Interviewer: The target is UPF0310 protein ENH56_10745 from Pseudomonadota, or possibly one domain of it: MLEEPQFWIGVACRSHVKVGVAGGFCQLGHGKLAPVKRLKRGDGLIYYSPRETLDDRNTVQVFTAIGKVLDDAPYEVEQKPGFCPMRRDVLYLKSEDASIRDLLHKLNFTKGLGSSWGMVFRRSSIQIEREDFARIADCMSTSMTRWE

The starting minibinder is: MDEKEFKKKLKKIKKEAKSPEEALRRGRRLLAQAAYNLSELAKFLNDEQFSEIEKILNKIEKYFRKKGEEEILDIVENVEEFLSEVREEKKKNQ

Folding the sequences together gives this model.
């Protein structure tokens, strides 16, 4: 039975997203199983980065990566001694960063939240509608052809 | 990881993989480990070391281009872009 793809936003600082893009993987919720287990092969993933790095208070507030989940199940790696995060394989597409400020009033999951919009990104991952995913992809100069 | 060790691991993947899809998956994950290691080391690298790593990545790119492995080439290109961005950021902070 064919399942329709689901669409997700993951939250991570830009420096962590760039490592994942280079390596073709994602980690969510600081490497926890539950958020990546919910991803299915064929799903869309966009990263939102509130900051450049974990330790830097410099806000960037941009969508930083977009890709398609390639595998069927999470896998564990030992990233460093004592830290064994869960990952998914992701095909990341060529994209440009897009400011969330240009999208807040257009996205179904953020419009109407006013100054409280940031609270939705306190979660490590958020399921969103295809329409919202497509609007973000367009601003990132990326087409939806991988999900047609 | 140096070029010799990388080639050993790649050859082991080719021998052990039960399908082209498994080989690609394991190769992709090997590059993920390299990208993480590079992110940990980047702040300590000088210009010569960046250039040496860029040379190694170019050799890897040529190898996979000859083999027609387009998905692995996309990953290699992403690692090259990552390295270039780290090098650029380091120059701004000097």
């Amino acid at each position: 039975m064919l399942e329709e793809p689901q669409f997700w936003i993951g939250v991570a600082c830009r420096s962590h997203v760039k490592v994942g893009v280079a390596g073709g993987f994602c980690q969510l919720g600081h490497g926890k199983l539950a958020p990546v287990k919910r991803l299915k092969r064929g799903d869309g993933l966009i990263y939102y980065s509130p900051r450049e790095t974990l330790d830097d208070r410099n806000t960037v507030q941009v969508f930083t990566a977009i890709g398609k989940v390639l595998d069927d199940a999470p896998y564990e790696v030992e990233q460093k001694p004592g830290f064994c995060p869960m990952r998914r394989d992701v095909l990341y597409l060529k994209s440009e960063d897009a400011s969330i400020r240009d999208l807040l009033h257009k996205l179904n999951f953020t419009k109407g939240l006013g100054s409280s919009w940031g609270m939705v990104f306190r979660r490590s991952s958020i399921q969103i509608e295809r329409e919202d995913f497509a609007r973000i992809a367009d601003c990132m100069s990326t087409s939806m052809t991988r999900w047609e | 990881m140096d070029e010799k060790e990388f080639k050993k691991k790649l050859k082991k993947i080719k021998k052990e993989a039960k399908s082209p899809e498994e080989a690609l998956r394991r190769g992709r994950r090997l590059l993920a480990q390299a990208a993480y290691n590079l992110s940990e080391l980047a702040k300590f690298l000088n210009d010569e070391q960046f250039s040496e790593i860029e040379k190694i990545l170019n050799k890897i790119e040529k190898y996979f281009r000859k083999k027609g492995e387009e998905e692995i080439l996309d990953i290699v290109e992403n690692v090259e872009e990552f390295l270039s961005e780290v090098r650029e950021e380091k120059k701004k902070n000097q």

Designer: All the structures and effects here are model predictions, and none has been tested experimentally.

Interviewer: What happens with A35F and N78K in the binder?

Designer: Predicted affinity falls. The binder's A35, in helix 2, originally rests against target A22, and its N78, in helix 4, against target V21. The variant has no reliable placement on the target, so its contacts are unknown. Either the bulky ring or the new charge could be unwelcome beside these nonpolar residues.

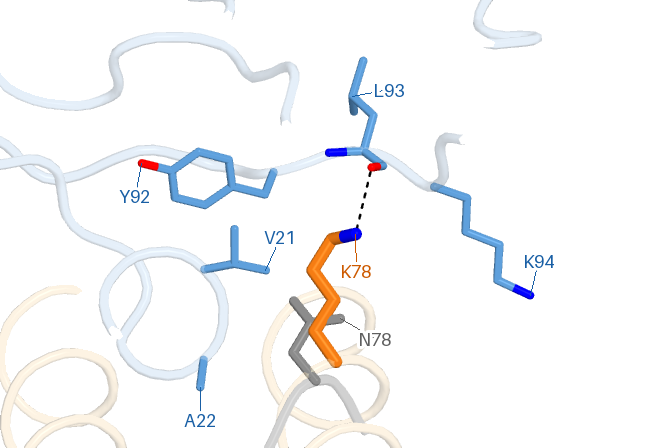
N78K near target V21, A22 and Y92, with the old side chain gray, the new one orange and target residues blue. In every panel, a dashed line is a polar contact in that particular model; a bond that most other predictions lack is treated as absent in the text.

Interviewer: What about E77D, E81S and F82P, all in helix 4?

Designer: Predicted affinity drops, and the pose is uncertain. In the starting binder, E77 grazes target K94, E81 forms a salt bridge with it, and F82 covers target K18, V19 and A22. Serine lacks the charge, while proline removes the ring and tends to disrupt helices.

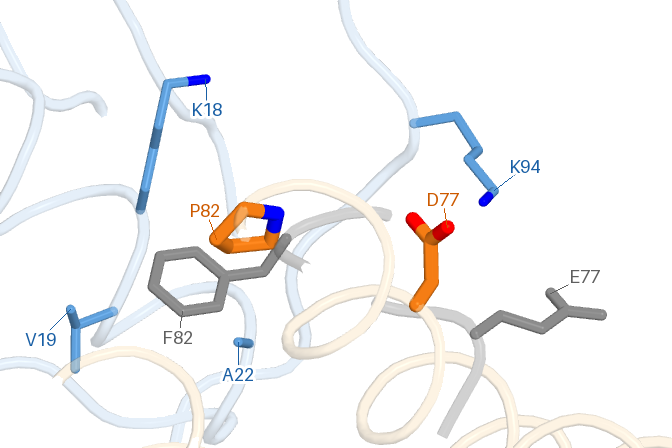
F82P and E77D, overlaid on the earlier pose, with target K18, V19, A22 and K94.

Interviewer: And L31H with V79W?

Designer: The pair lowers predicted affinity and leaves no dependable pose. Binder L31 originally just reaches target G23, and binder V79 sits against target A22. Histidine is more polar than leucine, and tryptophan may be too large for valine's space.

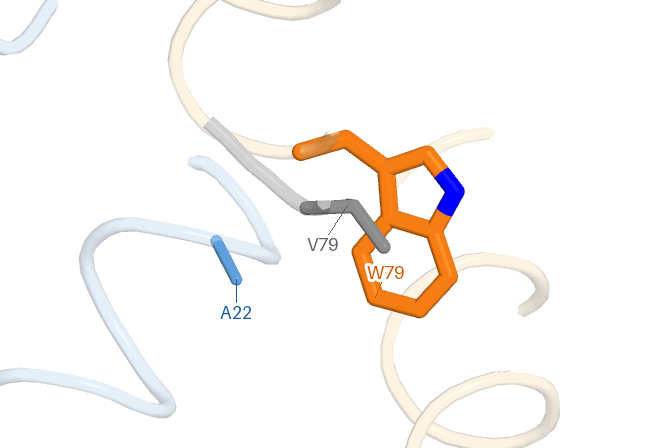
V79W beside target A22.

Interviewer: How does A35F fare alongside E89S?

Designer: Predicted affinity falls, again without a trustworthy placement. Binder E89, in helix 4, has no lasting target contact to lose. Both variants containing A35F do worse, which suggests little room for a ring beside target A22, though neither isolates it.

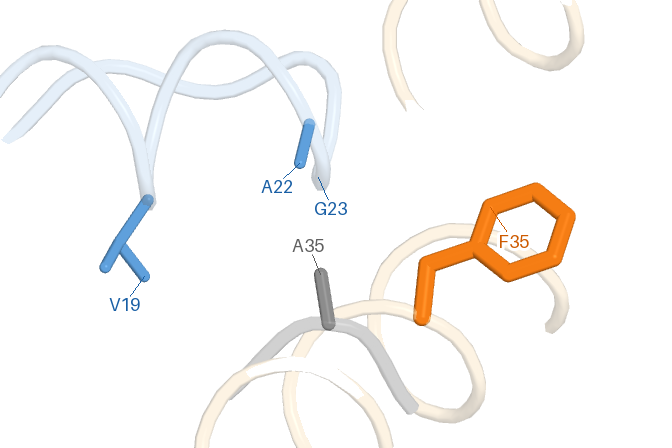
A35F with target V19, A22 and G23.

Interviewer: Suppose the binder takes E81L and F82W.

Designer: Predicted affinity goes down, and the model cannot settle on a pose. Leucine cannot make the salt bridge to target K94, and tryptophan may fit the target's K18, V19 and A22 patch less well than phenylalanine.

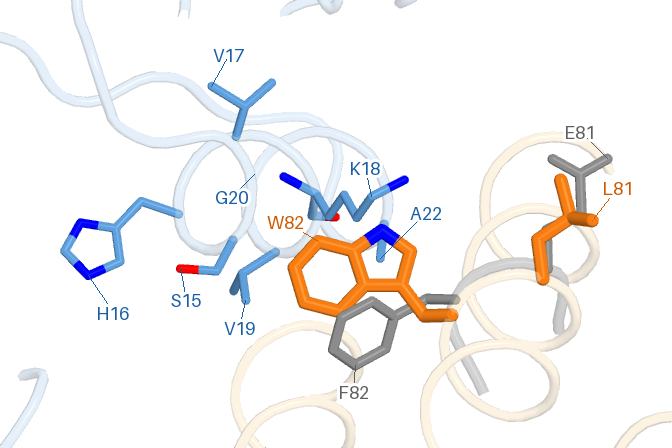
F82W and E81L, overlaid on the earlier pose, near target K18, V19 and A22.

Interviewer: What do R25Y and E77M do?

Designer: They reduce predicted affinity. Binder R25, in helix 2, starts at the fringe of target D89, and binder E77 at the fringe of target K94. Both mutations remove a complementary charge, but such faint contacts and an unreliable new pose explain little.

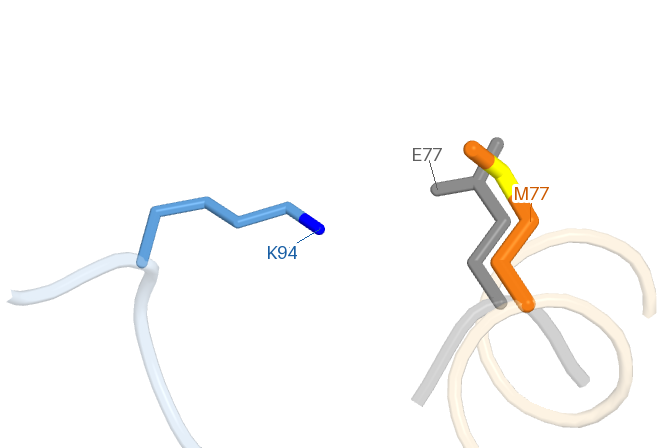
E77M, overlaid on the earlier pose, beside target K94.

Interviewer: How about R28Y with E81Q?

Designer: Predicted affinity falls here too. The binder's R28, in helix 2, lies against target L70 and pairs with target D89, while its E81 pairs with target K94. Neutral replacements cannot form those salt bridges, although without a credible pose the cause stays open.

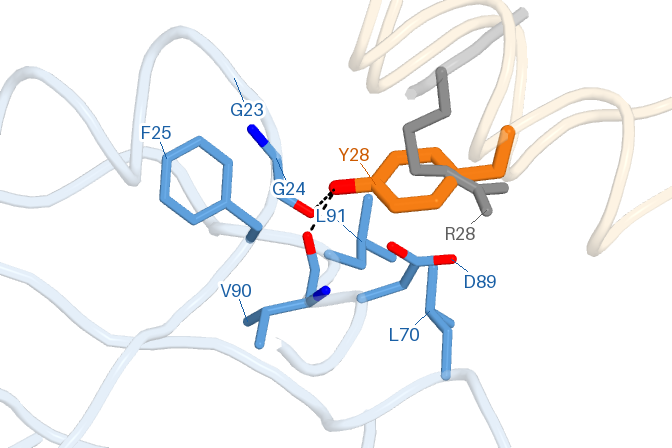
R28Y with target G24, L70, D89 and V90.

Interviewer: And L31N, V79T and E85K together?

Designer: Predicted affinity declines, with the placement again in doubt. The first two put polar groups where the binder faces target G23 and A22. The third reverses the charge that pairs with target K18, possibly turning attraction into repulsion. The starting design remains the running best.

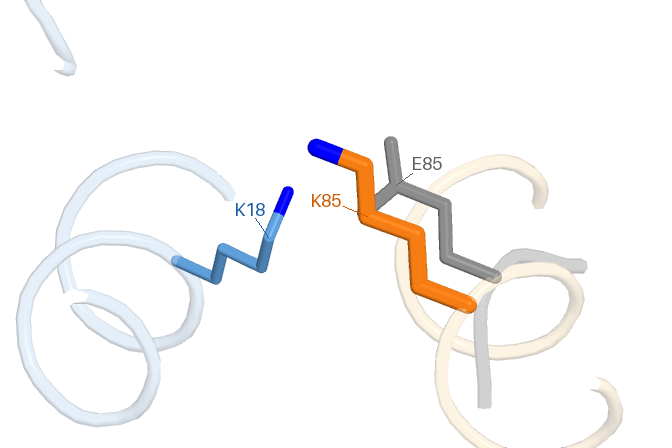
E85K, overlaid on the earlier pose, beside target K18.

Interviewer: What comes of D74S, E81R and E85D in helix 4?

Designer: Predicted affinity rises sharply, and all three carry forward in the new running best. Binder D74 has no persistent contact, whereas serine there hydrogen-bonds to the backbone of target Y92. The binder's R81 only brushes target K94 and its D85 lets go of target K18, so those salt bridges look dispensable.

In helix 2, binder A32 and A35 lose their packing against the target, while binder Y36 gains contact with target V19 and F25 and a hydrogen bond to target Q79. That reseating may underlie the gain, but no single mutation can take the credit.

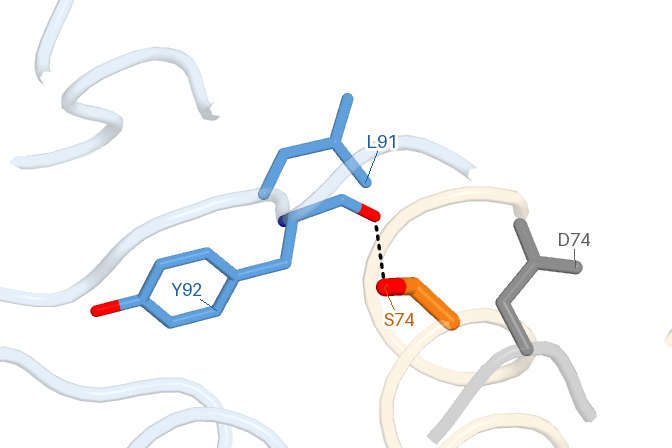
D74S with target L91 and Y92.

Interviewer: From there, what about E71N and F82Y?

Designer: Predicted affinity holds about level, so neither is kept. Binder position 71, in helix 4, leans on target L70 as either residue. Tyrosine at 82 retains target K18 and A22 but loses V19. Binder R28 gains a salt bridge to target D89, perhaps offsetting the loss of the S74 hydrogen bond and of binder E70's contact with target L91.

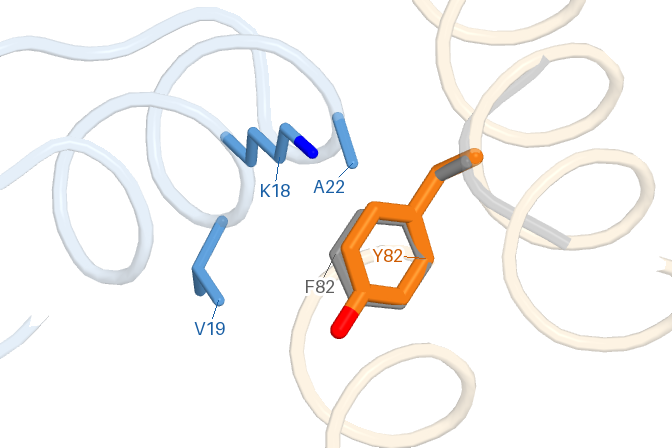
F82Y with target K18, V19 and A22.

Interviewer: What if the mutations are E71G and S74G?

Designer: Predicted affinity falls steeply. The binder's G71 hardly reaches target L70, and its G74 merely skims target L91, with no bond to Y92. Binder R28 gains the bridge to target D89 but loses hydrogen bonds to the backbone of target G24 and V90. Two flexible glycines may also loosen helix 4.

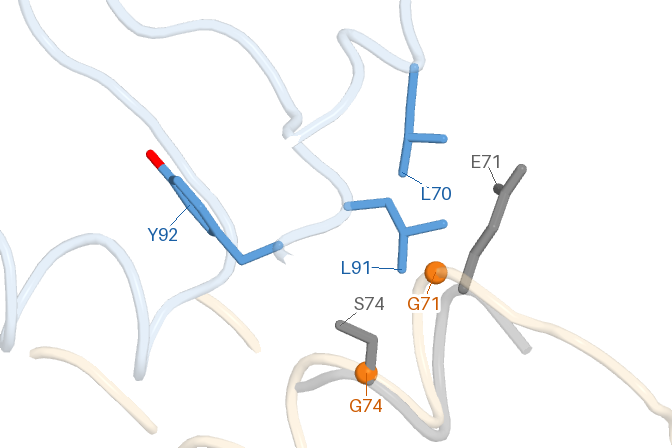
E71G and S74G with target L70, L91 and Y92.

Interviewer: How does A32G combine with E71N?

Designer: Predicted affinity rises, and both join the running best. Locally little changes: binder position 32 still grazes target G23, and 71 still lies against target L70. Elsewhere, binder Q33 gains a hydrogen bond to target R87, and binder I75 settles onto target G24. The binder gives up E70's contact with target L91, F82's with target A22, and the S74 hydrogen bond, so that bond seems optional.

Removing a methyl group may let helix 2 nestle closer. That is an inference, since the earlier E71N variant also carries F82Y and is no clean comparison.

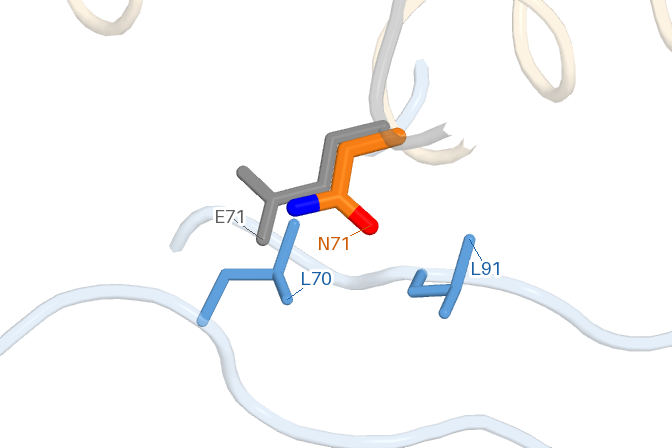
E71N with target L70 and L91.

Interviewer: What is the effect of L24V and V79G?

Designer: A large fall in predicted affinity. Binder position 24, in helix 2, stays off the target as either residue. Glycine at 79 loses valine's contact with target A22, although binder F82 now reaches that residue. Lost packing and a less stable helical bundle are both plausible causes.

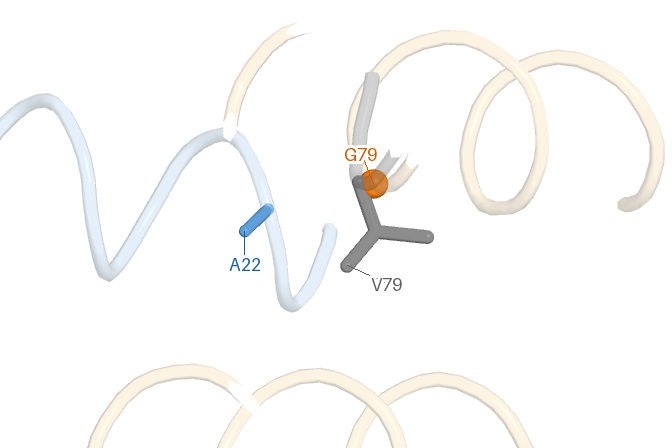
V79G beside target A22.

Interviewer: And A42G with I75A?

Designer: Predicted affinity drops heavily. Binder position 42, in helix 2, has no regular target contact either way. Alanine at 75 gives up target G24 and just grazes A22. Binder A35 and F82 pick up target A22, but binder Q33 loses target R87, and binder Y36 loses target V19 and F25. A glycine leaves the target's backbone exposed, and covering it may take isoleucine's bulk.

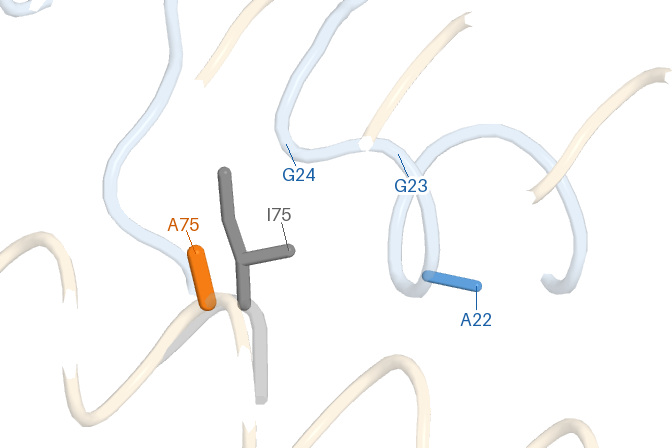
I75A with target A22, G23 and G24.

Interviewer: What about S39G and I60M?

Designer: Predicted affinity is essentially unchanged, and the running best stands. Binder S39, in helix 2, has only a glancing contact with target V19 and A22, which glycine loses. Position 60, in binder helix 3, stays clear of the target. Both sites seem to tolerate these changes.

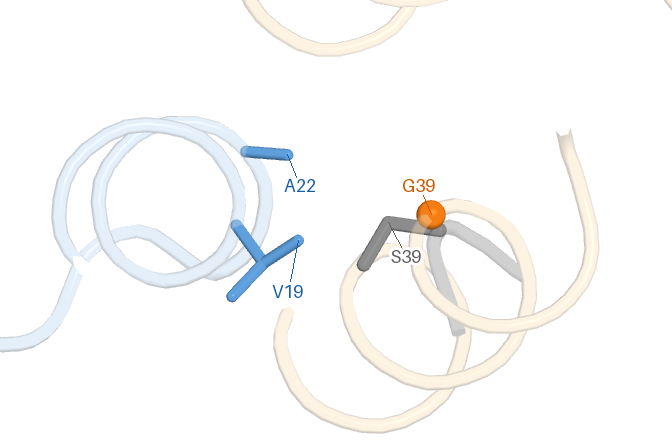
S39G with target V19 and A22.

Interviewer: How do L10I, V79G and S84A fare?

Designer: Predicted affinity falls. Binder positions 10, in helix 1, and 84, in helix 4, do not engage the target before or after. Again G79 loses target A22 while binder F82 picks it up. The repeat points toward valine mattering, though the fall is smaller than with L24V, so the accompanying mutations probably count too.

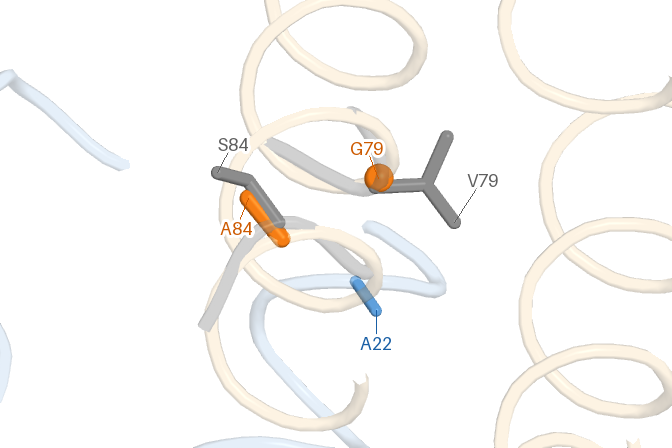
V79G and S84A, shown with target A22.

Interviewer: What happens with R26W, Q33A and F82Y?

Designer: Predicted affinity is much lower. In binder helix 2, tryptophan at 26 makes a new contact with target Y75, but alanine at 33 loses the hydrogen bond to target R87. Binder Y82 trades target V19 for A22. Since F82Y also appears in a level variant, suspicion falls more on the other two mutations.

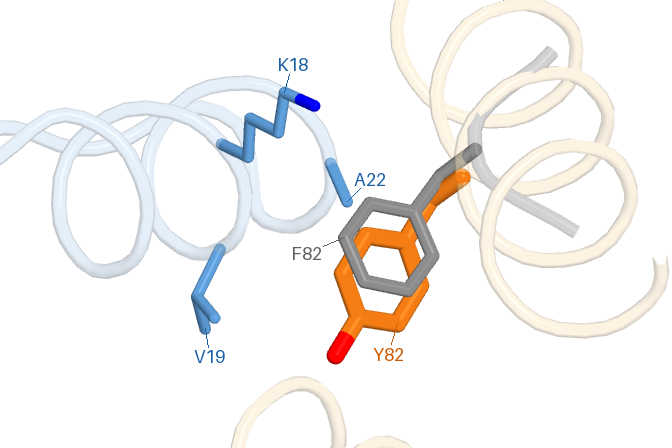
F82Y with target K18, V19 and A22.

Interviewer: And G32A, Y36W and S74G?

Designer: Predicted affinity falls a long way. Alanine at binder position 32 presses on target G23. The binder's W36 keeps touching target V19 and Q79 but loses F25 and the hydrogen bond, and its G74 loses serine's light contact with target L91 and Y92. Binder F82 regains target A22, while the binder's Q33 bond to target R87 and I75 contact with target G24 vanish. Those two arrived in the A32G variant, which fits the idea that a methyl group here holds the helix away, without proving it.

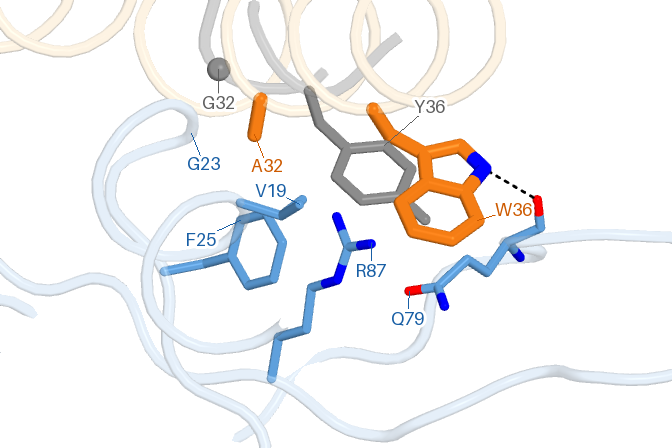
Y36W and G32A with target V19, G23, F25, Q79 and R87.

Interviewer: Which design is best overall?

Designer: The one carrying A32G, E71N, D74S, E81R and E85D. Its predicted affinity is far above the starting design's, and its interface is modelled with confidence.

Its sequence is: MDEKEFKKKLKKIKKEAKSPEEALRRGRRLLGQAAYNLSELAKFLNDEQFSEIEKILNKIEKYFRKKGEENILSIVENVERFLSDVREEKKKNQ

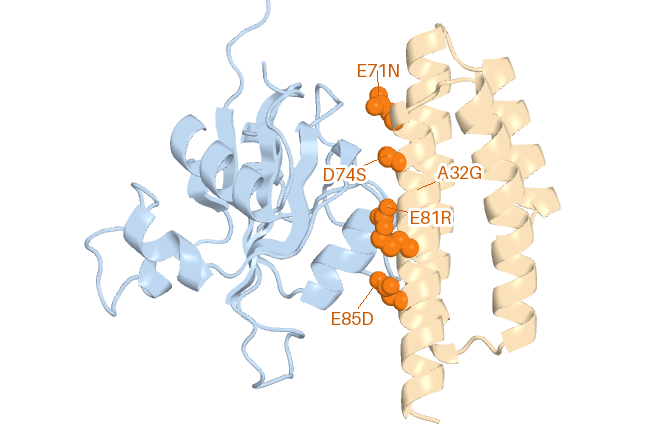
The final complex, with the target pale blue, the binder pale orange and side chains that differ from the start as orange spheres.

Interviewer: So what does this target want from a binder?

Designer: The predictions favor two helices fitted closely around the target's stretch from K18 to F25. On binder helix 2, they favor arginine at 28, bonding to the backbone of target G24 and V90, and arginine at 29, pairing with target D71 and D89. Glycine suits binder position 32, opposite target G23. Glutamine at 33 offers a hydrogen bond to target R87, and tyrosine at 36 both covers target V19 and F25 and bonds to target Q79.

On binder helix 4, the favored nonpolar side chains are I75 over target G24, V79 against target A22, and F82 across target K18 and V19. Around them, binder E70 pairs with target R146, binder N71 meets target L70, and binder N78 meets target V21. Salt bridges to target K18 and K94 appear unnecessary.

Most mutations are seen only in combination, so the cautions are tentative. The predictions disfavor large rings at binder positions 35 and 79, tryptophan at 36 or 82, proline at 82, alanine at 33 or 75, and glycine at 71, 74 or 79.